Mutating an antibody Fv against a HicB family antitoxin

The starting design is an antibody Fv set against a largely helical face of its target, a HicB family antitoxin of a type II toxin-antitoxin system from Chloroflexota. All structures here are computed models, and the outcomes drawn from them are predictions rather than measurements.

Target: MNVDDYLQRPYTRILESDETGGWSARVLELEGCFSGGDTPDEANRNLSEAMSLWIEFQLEHGYEIPEPIDPATRWDEEDAPAARREAAPAA

Starting design: VH: QVQLKESGPGLVAPSQSLSITCTVSGFKLNEFFFSWIRQPPGKGLEWLGVIITGPNTVYNSAFLSRLSISKDNSKSQVFLKMNSLQTDDTAIYYCVRQNLLDLDVWGAGTTVTVSS VL: DVLMTQTPLSLPVSLGDQASISCRSSQSLVSSSGILMLEWYLQKPGQSPQLLIYKASERASGVPDRFSGSGSGTDFTLKINRVEAEDLGLYYCFQSVKSPWTFGGGTKLEIK

Structure prediction before any mutation:
Amino acid sequence: MNVDDYLQRPYTRILESDETGGWSARVLELEGCFSGGDTPDEANRNLSEAMSLWIEFQLEHGYEIPEPIDPATRWDEEDAPAARREAAPAA
Amino acid sequence: QVQLKESGPGLVAPSQSLSITCTVSGFKLNEFFFSWIRQPPGKGLEWLGVIITGPNTVYNSAFLSRLSISKDNSKSQVFLKMNSLQTDDTAIYYCVRQNLLDLDVWGAGTTVTVSS
Amino acid sequence: DVLMTQTPLSLPVSLGDQASISCRSSQSLVSSSGILMLEWYLQKPGQSPQLLIYKASERASGVPDRFSGSGSGTDFTLKINRVEAEDLGLYYCFQSVKSPWTFGGGTKLEIK
């Protein structure tokens, strides 16, 4: 996979206003991948650039890129003790 | 307030090991990369290496055999260890916060003198 | 390794002068994403270095507009339009396109 392929994957972006009136952005799965801007749109565009550099650096040095975290998977992990409510019939 | 503070031994005998601790405050350690950079007396800046995520590090090849960089997110600390010191390793050692590839916040540095 | 050559080594000026510092790299500093990976740092006397310019021409936050960076590929220039006393110190260029990351040898901006 090249850098552009990774940019199209469903990584989670987190945008927050900061105390100075600007905006910060980071990628949940990519430790140290963040950016800023005067507006949310600017911070988000700058984040795409930051992702490109982050991924390029990792690939250059042979490190693996973390997989996107699928938020739908969290919804499949409801309380396991309560899951005794219905055992699936044998196939 | 964003701060990086290096704490090192000051004086080290030749052939011994150097350990420096960088304690950070005002931000989360796991959101940034960290470089170690040194400056010998009266000389320029020399990049030693960077730690990015977990055990992932990249070292200047000139130091690869004797340099180790690590971090402890729970203590907000970054560590430098360098073995087999010689007198030309005398320098100010800087812990540097890295916004991706930009060296945006520098510690004040700690002076290490290698002398018998 | 990418060699970074700065000229001049020493640049004596009068306050109010324009100053120009050159940095030349042994290979292109354009990343595979098309970004110029050249930065300028200032180390004032007795202080740690501070970022002035990134991406060859972008001023870091709080840097006065009398500082400007330009260049392409392998040849880069930092200009100071009207030198002030607070601008005196050591200037370093820095590349982050290829490991090991390397600094130029430095240029001392000092009073005539």

Binder residues are marked HC (heavy chain) or LC (light chain), and unmarked residues belong to the target. Numbering is sequential along each chain.

HC N30 and HC T53 lie against target E31, and HC F32 and HC N99 against F34. HC F33 and HC L100 meet W54 on the target helix, while HC I52, HC V58 and LC W101 surround F57. The backbone of HC T57 hydrogen-bonds to Y63. LC I35 and LC M37 cover L53, LC S32 and LC S33 hydrogen-bond to E56, and LC K55 forms a salt bridge with E49. Each mutant is compared with the parent, the best design so far.

Q: What happens when HC L100Q and LC S99T are made in the two CDR3 loops?

A: The pair is predicted to improve binding and becomes the parent. HC Q100 keeps the leucine's contacts with A50 and W54, adds L53 and hydrogen-bonds to the G32 backbone. LC S99 only grazes E60 and H61, whereas threonine rests on H61 and hydrogen-bonds to it. HC N30 also gains a backbone bond to G32, and HC E31 meets F34. Either mutation could be responsible.

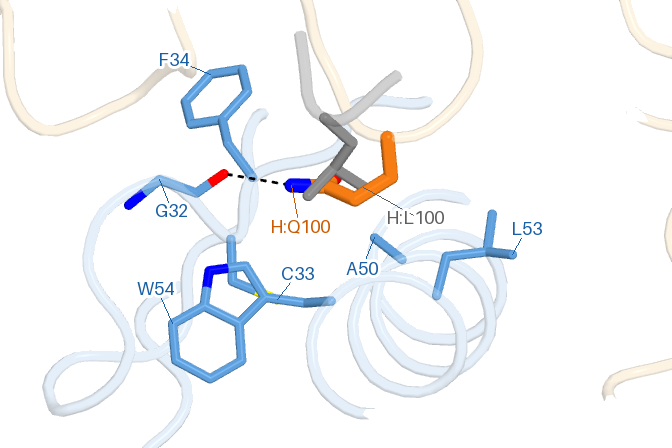
HC L100Q near target G32, A50, L53 and W54, with the old side chain gray, the new one orange and target residues blue. Each close-up shows one of several predicted models, with close polar atoms joined by dashes; the text goes by what most predictions agree on, which may be fewer bonds.

Q: How does LC T99Y, beside H61, fare?

A: It is predicted to be severely damaging, and the parent stays. The mutant cannot be placed reliably, so its contacts are unknown. Tyrosine is plausibly too long to reproduce threonine's close hydrogen bond to H61.

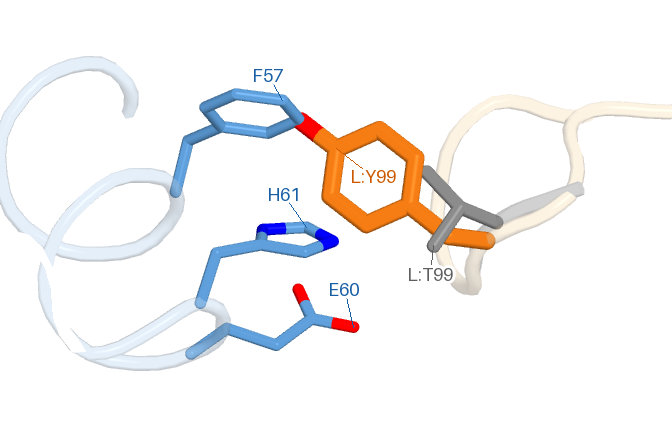
LC T99Y laid onto the parent's pose, near target F57, E60 and H61.

Q: What if HC N56T is combined with LC T99S?

A: Predicted binding is greatly impaired, and no dependable complex emerges. In the parent, HC N56 bonds to Q58 and leans on Y63, while LC T99 holds H61. Both footholds may suffer, though the starting design docks with LC S99, so that serine alone seems an incomplete explanation.

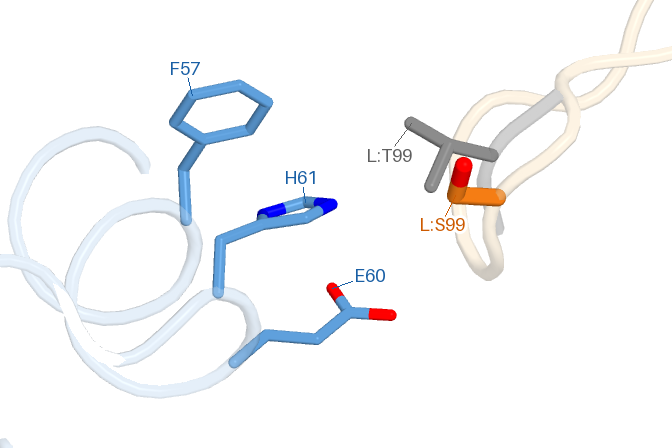
LC T99S beside target F57, E60 and H61.

Q: What do HC I52R and HC N56S do in CDR-H2?

A: They are predicted to be tolerated, without displacing the parent. Arginine keeps isoleucine's contact with F57 and bonds to the W54 backbone, as HC Q100 now does too. Serine preserves asparagine's links to Q58 and Y63. However, HC N30 loses its G32 bond and HC E31 leaves F34, perhaps cancelling the gains.

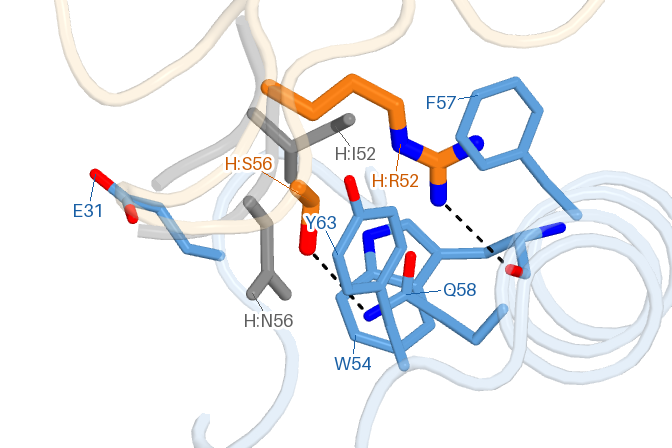
HC I52R and HC N56S with target W54, F57, Q58 and Y63.

Q: What follows from two aromatic mutations, HC V58Y and LC M37F?

A: The modelled interaction gets much weaker, with no trustworthy placement. The parent's valine already touches F57 and H61, and its methionine touches L53. Rigid rings may crowd the helix at either site.

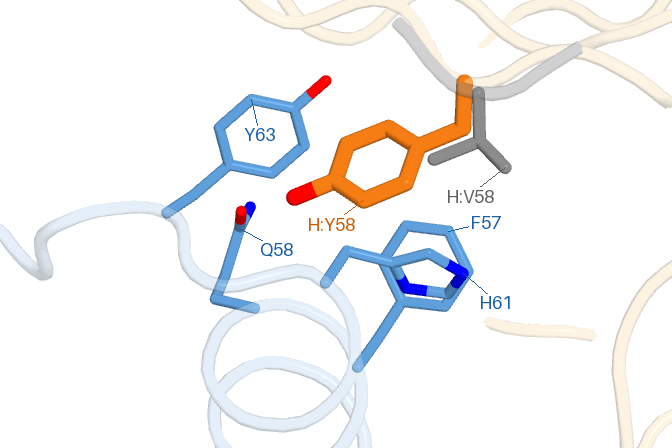
HC V58Y superimposed on the parent's pose, near target F57, H61 and Y63.

Q: And HC V58I alone?

A: It is predicted to impair binding and is dropped. Isoleucine retains F57 and H61 and even reaches Y63, so the contacts do not explain the loss. Its extra carbon may strain a snug fit.

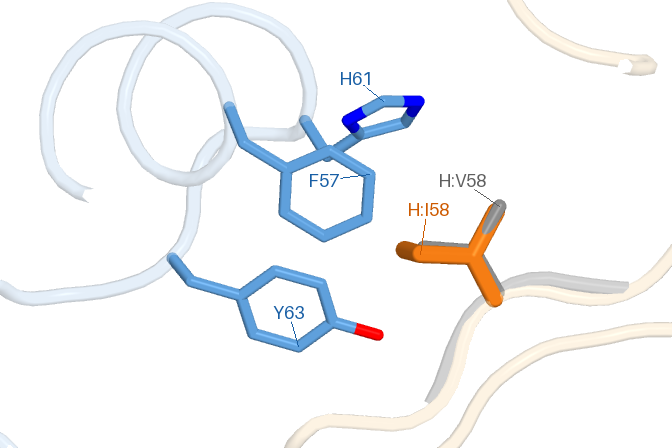
HC V58I among target F57, H61 and Y63.

Q: What is the effect of HC N30T with HC D102S?

A: This mutant is predicted to be advantageous and is carried forward. The contacts offer no clear reason: threonine, like asparagine, touches E31 and shares a backbone bond with G32, and neither residue at HC 102 steadily meets the target. Removing a negative charge might suit this acidic target, but the two effects cannot be separated.

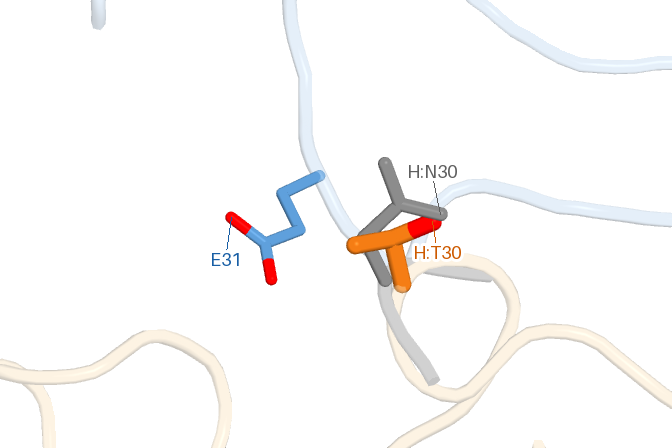
HC N30T next to target E31.

Q: How do HC I52Y and LC S31G perform together?

A: They are predicted to be highly damaging, leaving the binding geometry uncertain. In the parent, isoleucine sits on F57 and serine just brushes L53 and E56. Since arginine can fit at HC 52, length alone is an unlikely cause. A rigid ring there, or a light-chain loop loosened by glycine, could be.

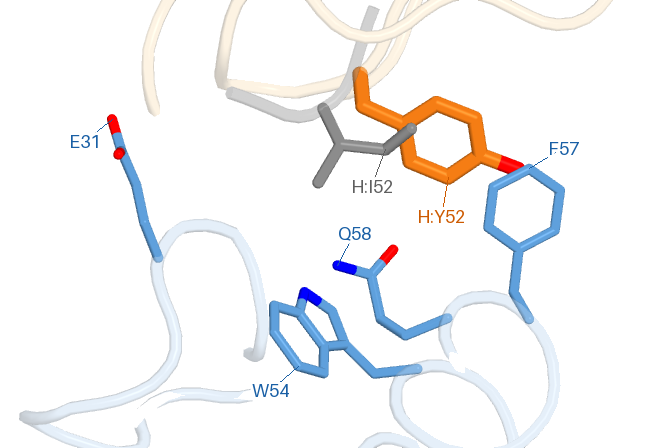
HC I52Y near target E31, W54, F57 and Q58.

Q: What does HC E31N do in CDR-H1?

A: The modelled interaction gets stronger, making this the new parent. Both side chains lie against F34, so no new contact accounts for it. A shorter, uncharged residue probably sits more comfortably by a nonpolar ring on an acidic protein.

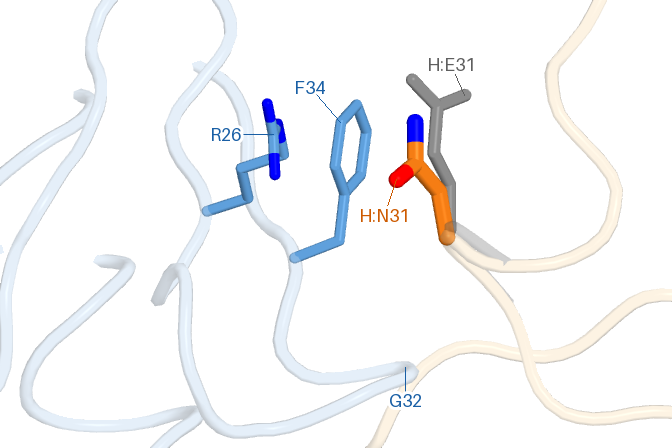
HC E31N with target R26, G32 and F34.

Q: What about HC N31Q together with HC N56H?

A: The combination is predicted to be damaging and is set aside. HC 31 still meets F34 and HC 56 still meets Y63, leaving the cause unclear. Both replacements are larger, and either may fit less neatly.

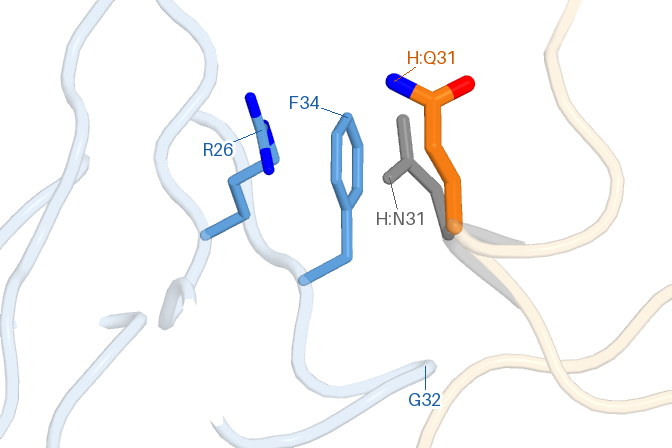
HC N31Q beside target R26, G32 and F34.

Q: How does HC L101F in CDR-H3 compare with the parent?

A: Predicted binding is about the same, and leucine stays. Phenylalanine keeps the L53 contact and spreads onto E49 and A50, a reminder that touching more of the target need not help.

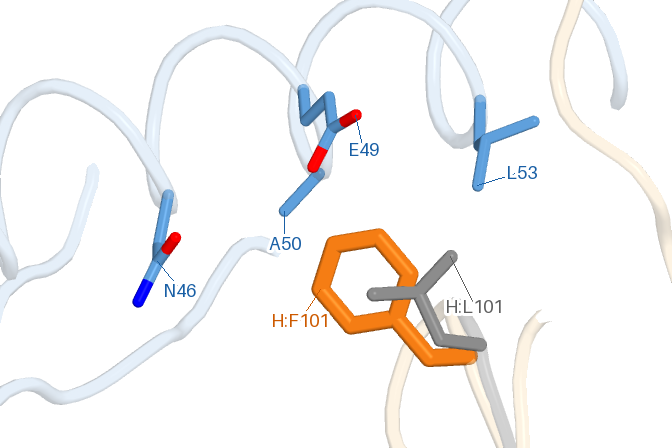
HC L101F near target E49, A50 and L53.

Q: What comes of HC T53P plus HC V58A?

A: The modelled interaction gets weaker. Proline keeps E31 and adds G32, but alanine holds only H61, giving up F57. HC F33 loses G32, and the framework salt bridge from HC K71 to E31 breaks. These losses apparently outweigh a new contact from HC V50 to F57 and new hydrogen bonds from LC T99 to E60.

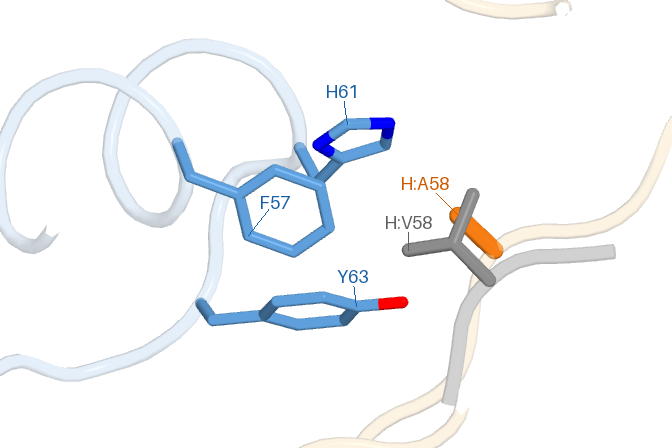
HC V58A with target F57, H61 and Y63.

Q: What happens when HC F33W enlarges the ring facing W54?

A: It is predicted to improve binding and joins the parent. Tryptophan keeps phenylalanine's contacts with G32 and W54, reaches F57 and hydrogen-bonds to the G32 backbone. HC V50 and LC T99 now meet F57 too, and HC I52 meets W54. The indole seems to suit this spot by offering both a broad nonpolar face and an NH donor.

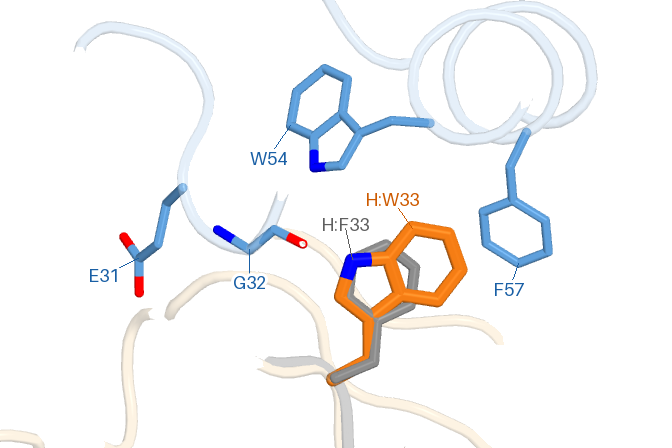
HC F33W among target G32, W54 and F57.

Q: What do HC N56P and LC T99R bring?

A: They are predicted to impair binding sharply. Proline still touches Y63, and arginine still bonds to H61 but lacks threonine's contact with F57. HC I52 loses W54, although HC V58 gains Y63 and LC K55 settles against E49. Poorer packing on W54 and F57, or a loop constrained by proline, may contribute.

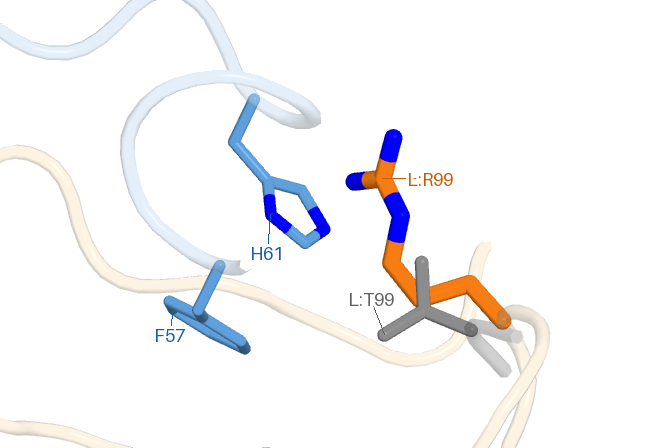
LC T99R next to target F57 and H61.

Q: How does HC L101F fare when paired with HC T53N?

A: The modelled interaction gets far weaker. Asparagine keeps E31 and adds a bond to Q58, and phenylalanine touches F57 as well as L53. Yet HC V50 loses F57 and HC I52 loses W54. HC L101F alone is tolerated in an earlier parent, so suspicion falls on HC T53N, the pairing, or crowding now that HC W33 is present.

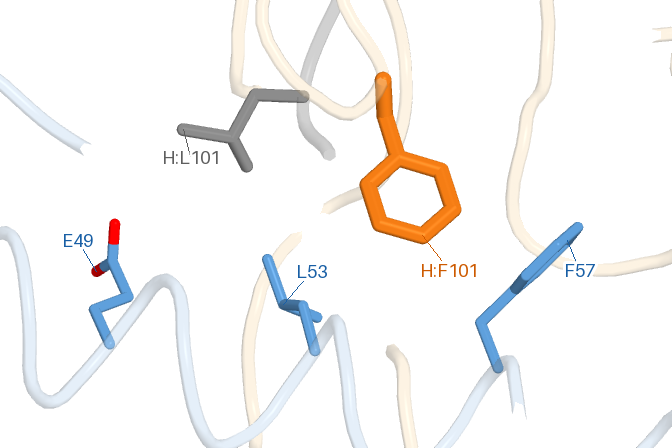
HC L101F beside target E49, L53 and F57.

Q: What results from HC I52V with HC N56D?

A: The pair is predicted to be tolerated, and the parent is unchanged. Valine retains W54 and F57 and adds Q58, aspartate keeps Y63 and bonds to Q58, and LC K55 packs against E49. Losing the HC W33 bond to G32 may offset these additions.

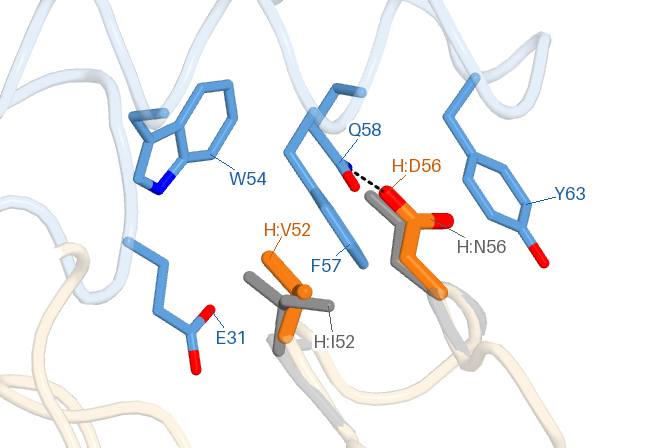
HC I52V and HC N56D near target W54, F57, Q58 and Y63.

Q: What does LC S32L do opposite E56?

A: Modelled binding holds roughly level, so serine remains. Leucine trades the side-chain hydrogen bond for packing on E56 while the backbone bond survives, and LC K55 again packs against E49. This hydroxyl therefore appears dispensable.

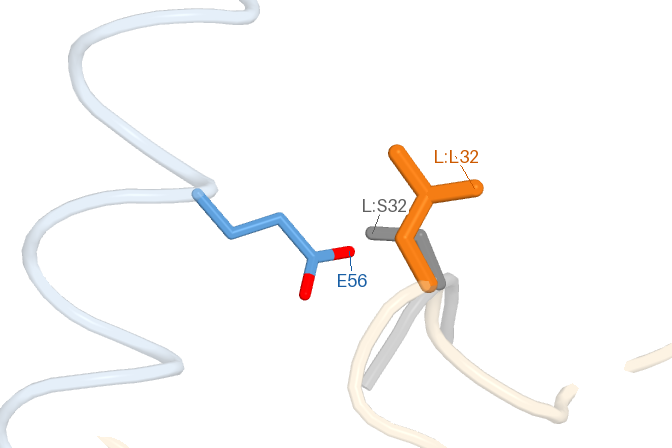
LC S32L beside target E56.

The best design overall carries HC N30T, HC E31N, HC F33W, HC L100Q, HC D102S and LC S99T. It is predicted to bind far better than the start, with a confidently modelled interface.

Final design: VH: QVQLKESGPGLVAPSQSLSITCTVSGFKLTNFWFSWIRQPPGKGLEWLGVIITGPNTVYNSAFLSRLSISKDNSKSQVFLKMNSLQTDDTAIYYCVRQNQLSLDVWGAGTTVTVSS VL: DVLMTQTPLSLPVSLGDQASISCRSSQSLVSSSGILMLEWYLQKPGQSPQLLIYKASERASGVPDRFSGSGSGTDFTLKINRVEAEDLGLYYCFQSVKTPWTFGGGTKLEIK

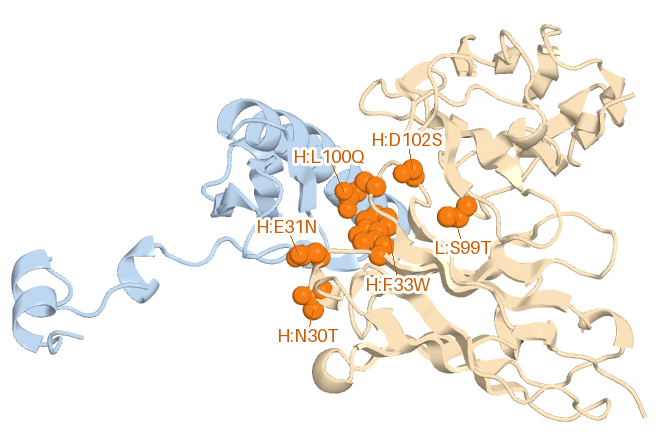
The whole final complex, with the target pale blue, the binder pale orange and side chains that differ from the start as orange spheres.

The predictions favor a binder that covers the nonpolar helix face of L53, W54 and F57 while hydrogen-bonding to the neighbouring G32 backbone. Tryptophan at HC 33 and glutamine at HC 100 do both, though only the tryptophan is tested alone. Nonpolar side chains at HC 50, HC 52, HC 101, LC 35, LC 37 and LC 101 complete the cover.

Around that core, the models prefer compact residues: neutral asparagine at HC 31 by F34, valine at HC 58, and threonine at LC 99 bonded to H61. The favored design also keeps backbone bonds from HC 30 to G32 and HC 57 to Y63, CDR-L1 bonds to E56, and lysines at LC 55 and HC 71 opposite E49 and E31. There is some latitude at HC 52, HC 56, HC 101 and LC 32.

The predictions argue directly against tyrosine at LC 99, isoleucine at HC 58 and glutamate at HC 31. Paired mutations also cast doubt on arginine at LC 99, tyrosine at HC 52, and replacing HC T53 or HC V58. Extra contacts at the edge do not appear to repay lost packing on W54 and F57.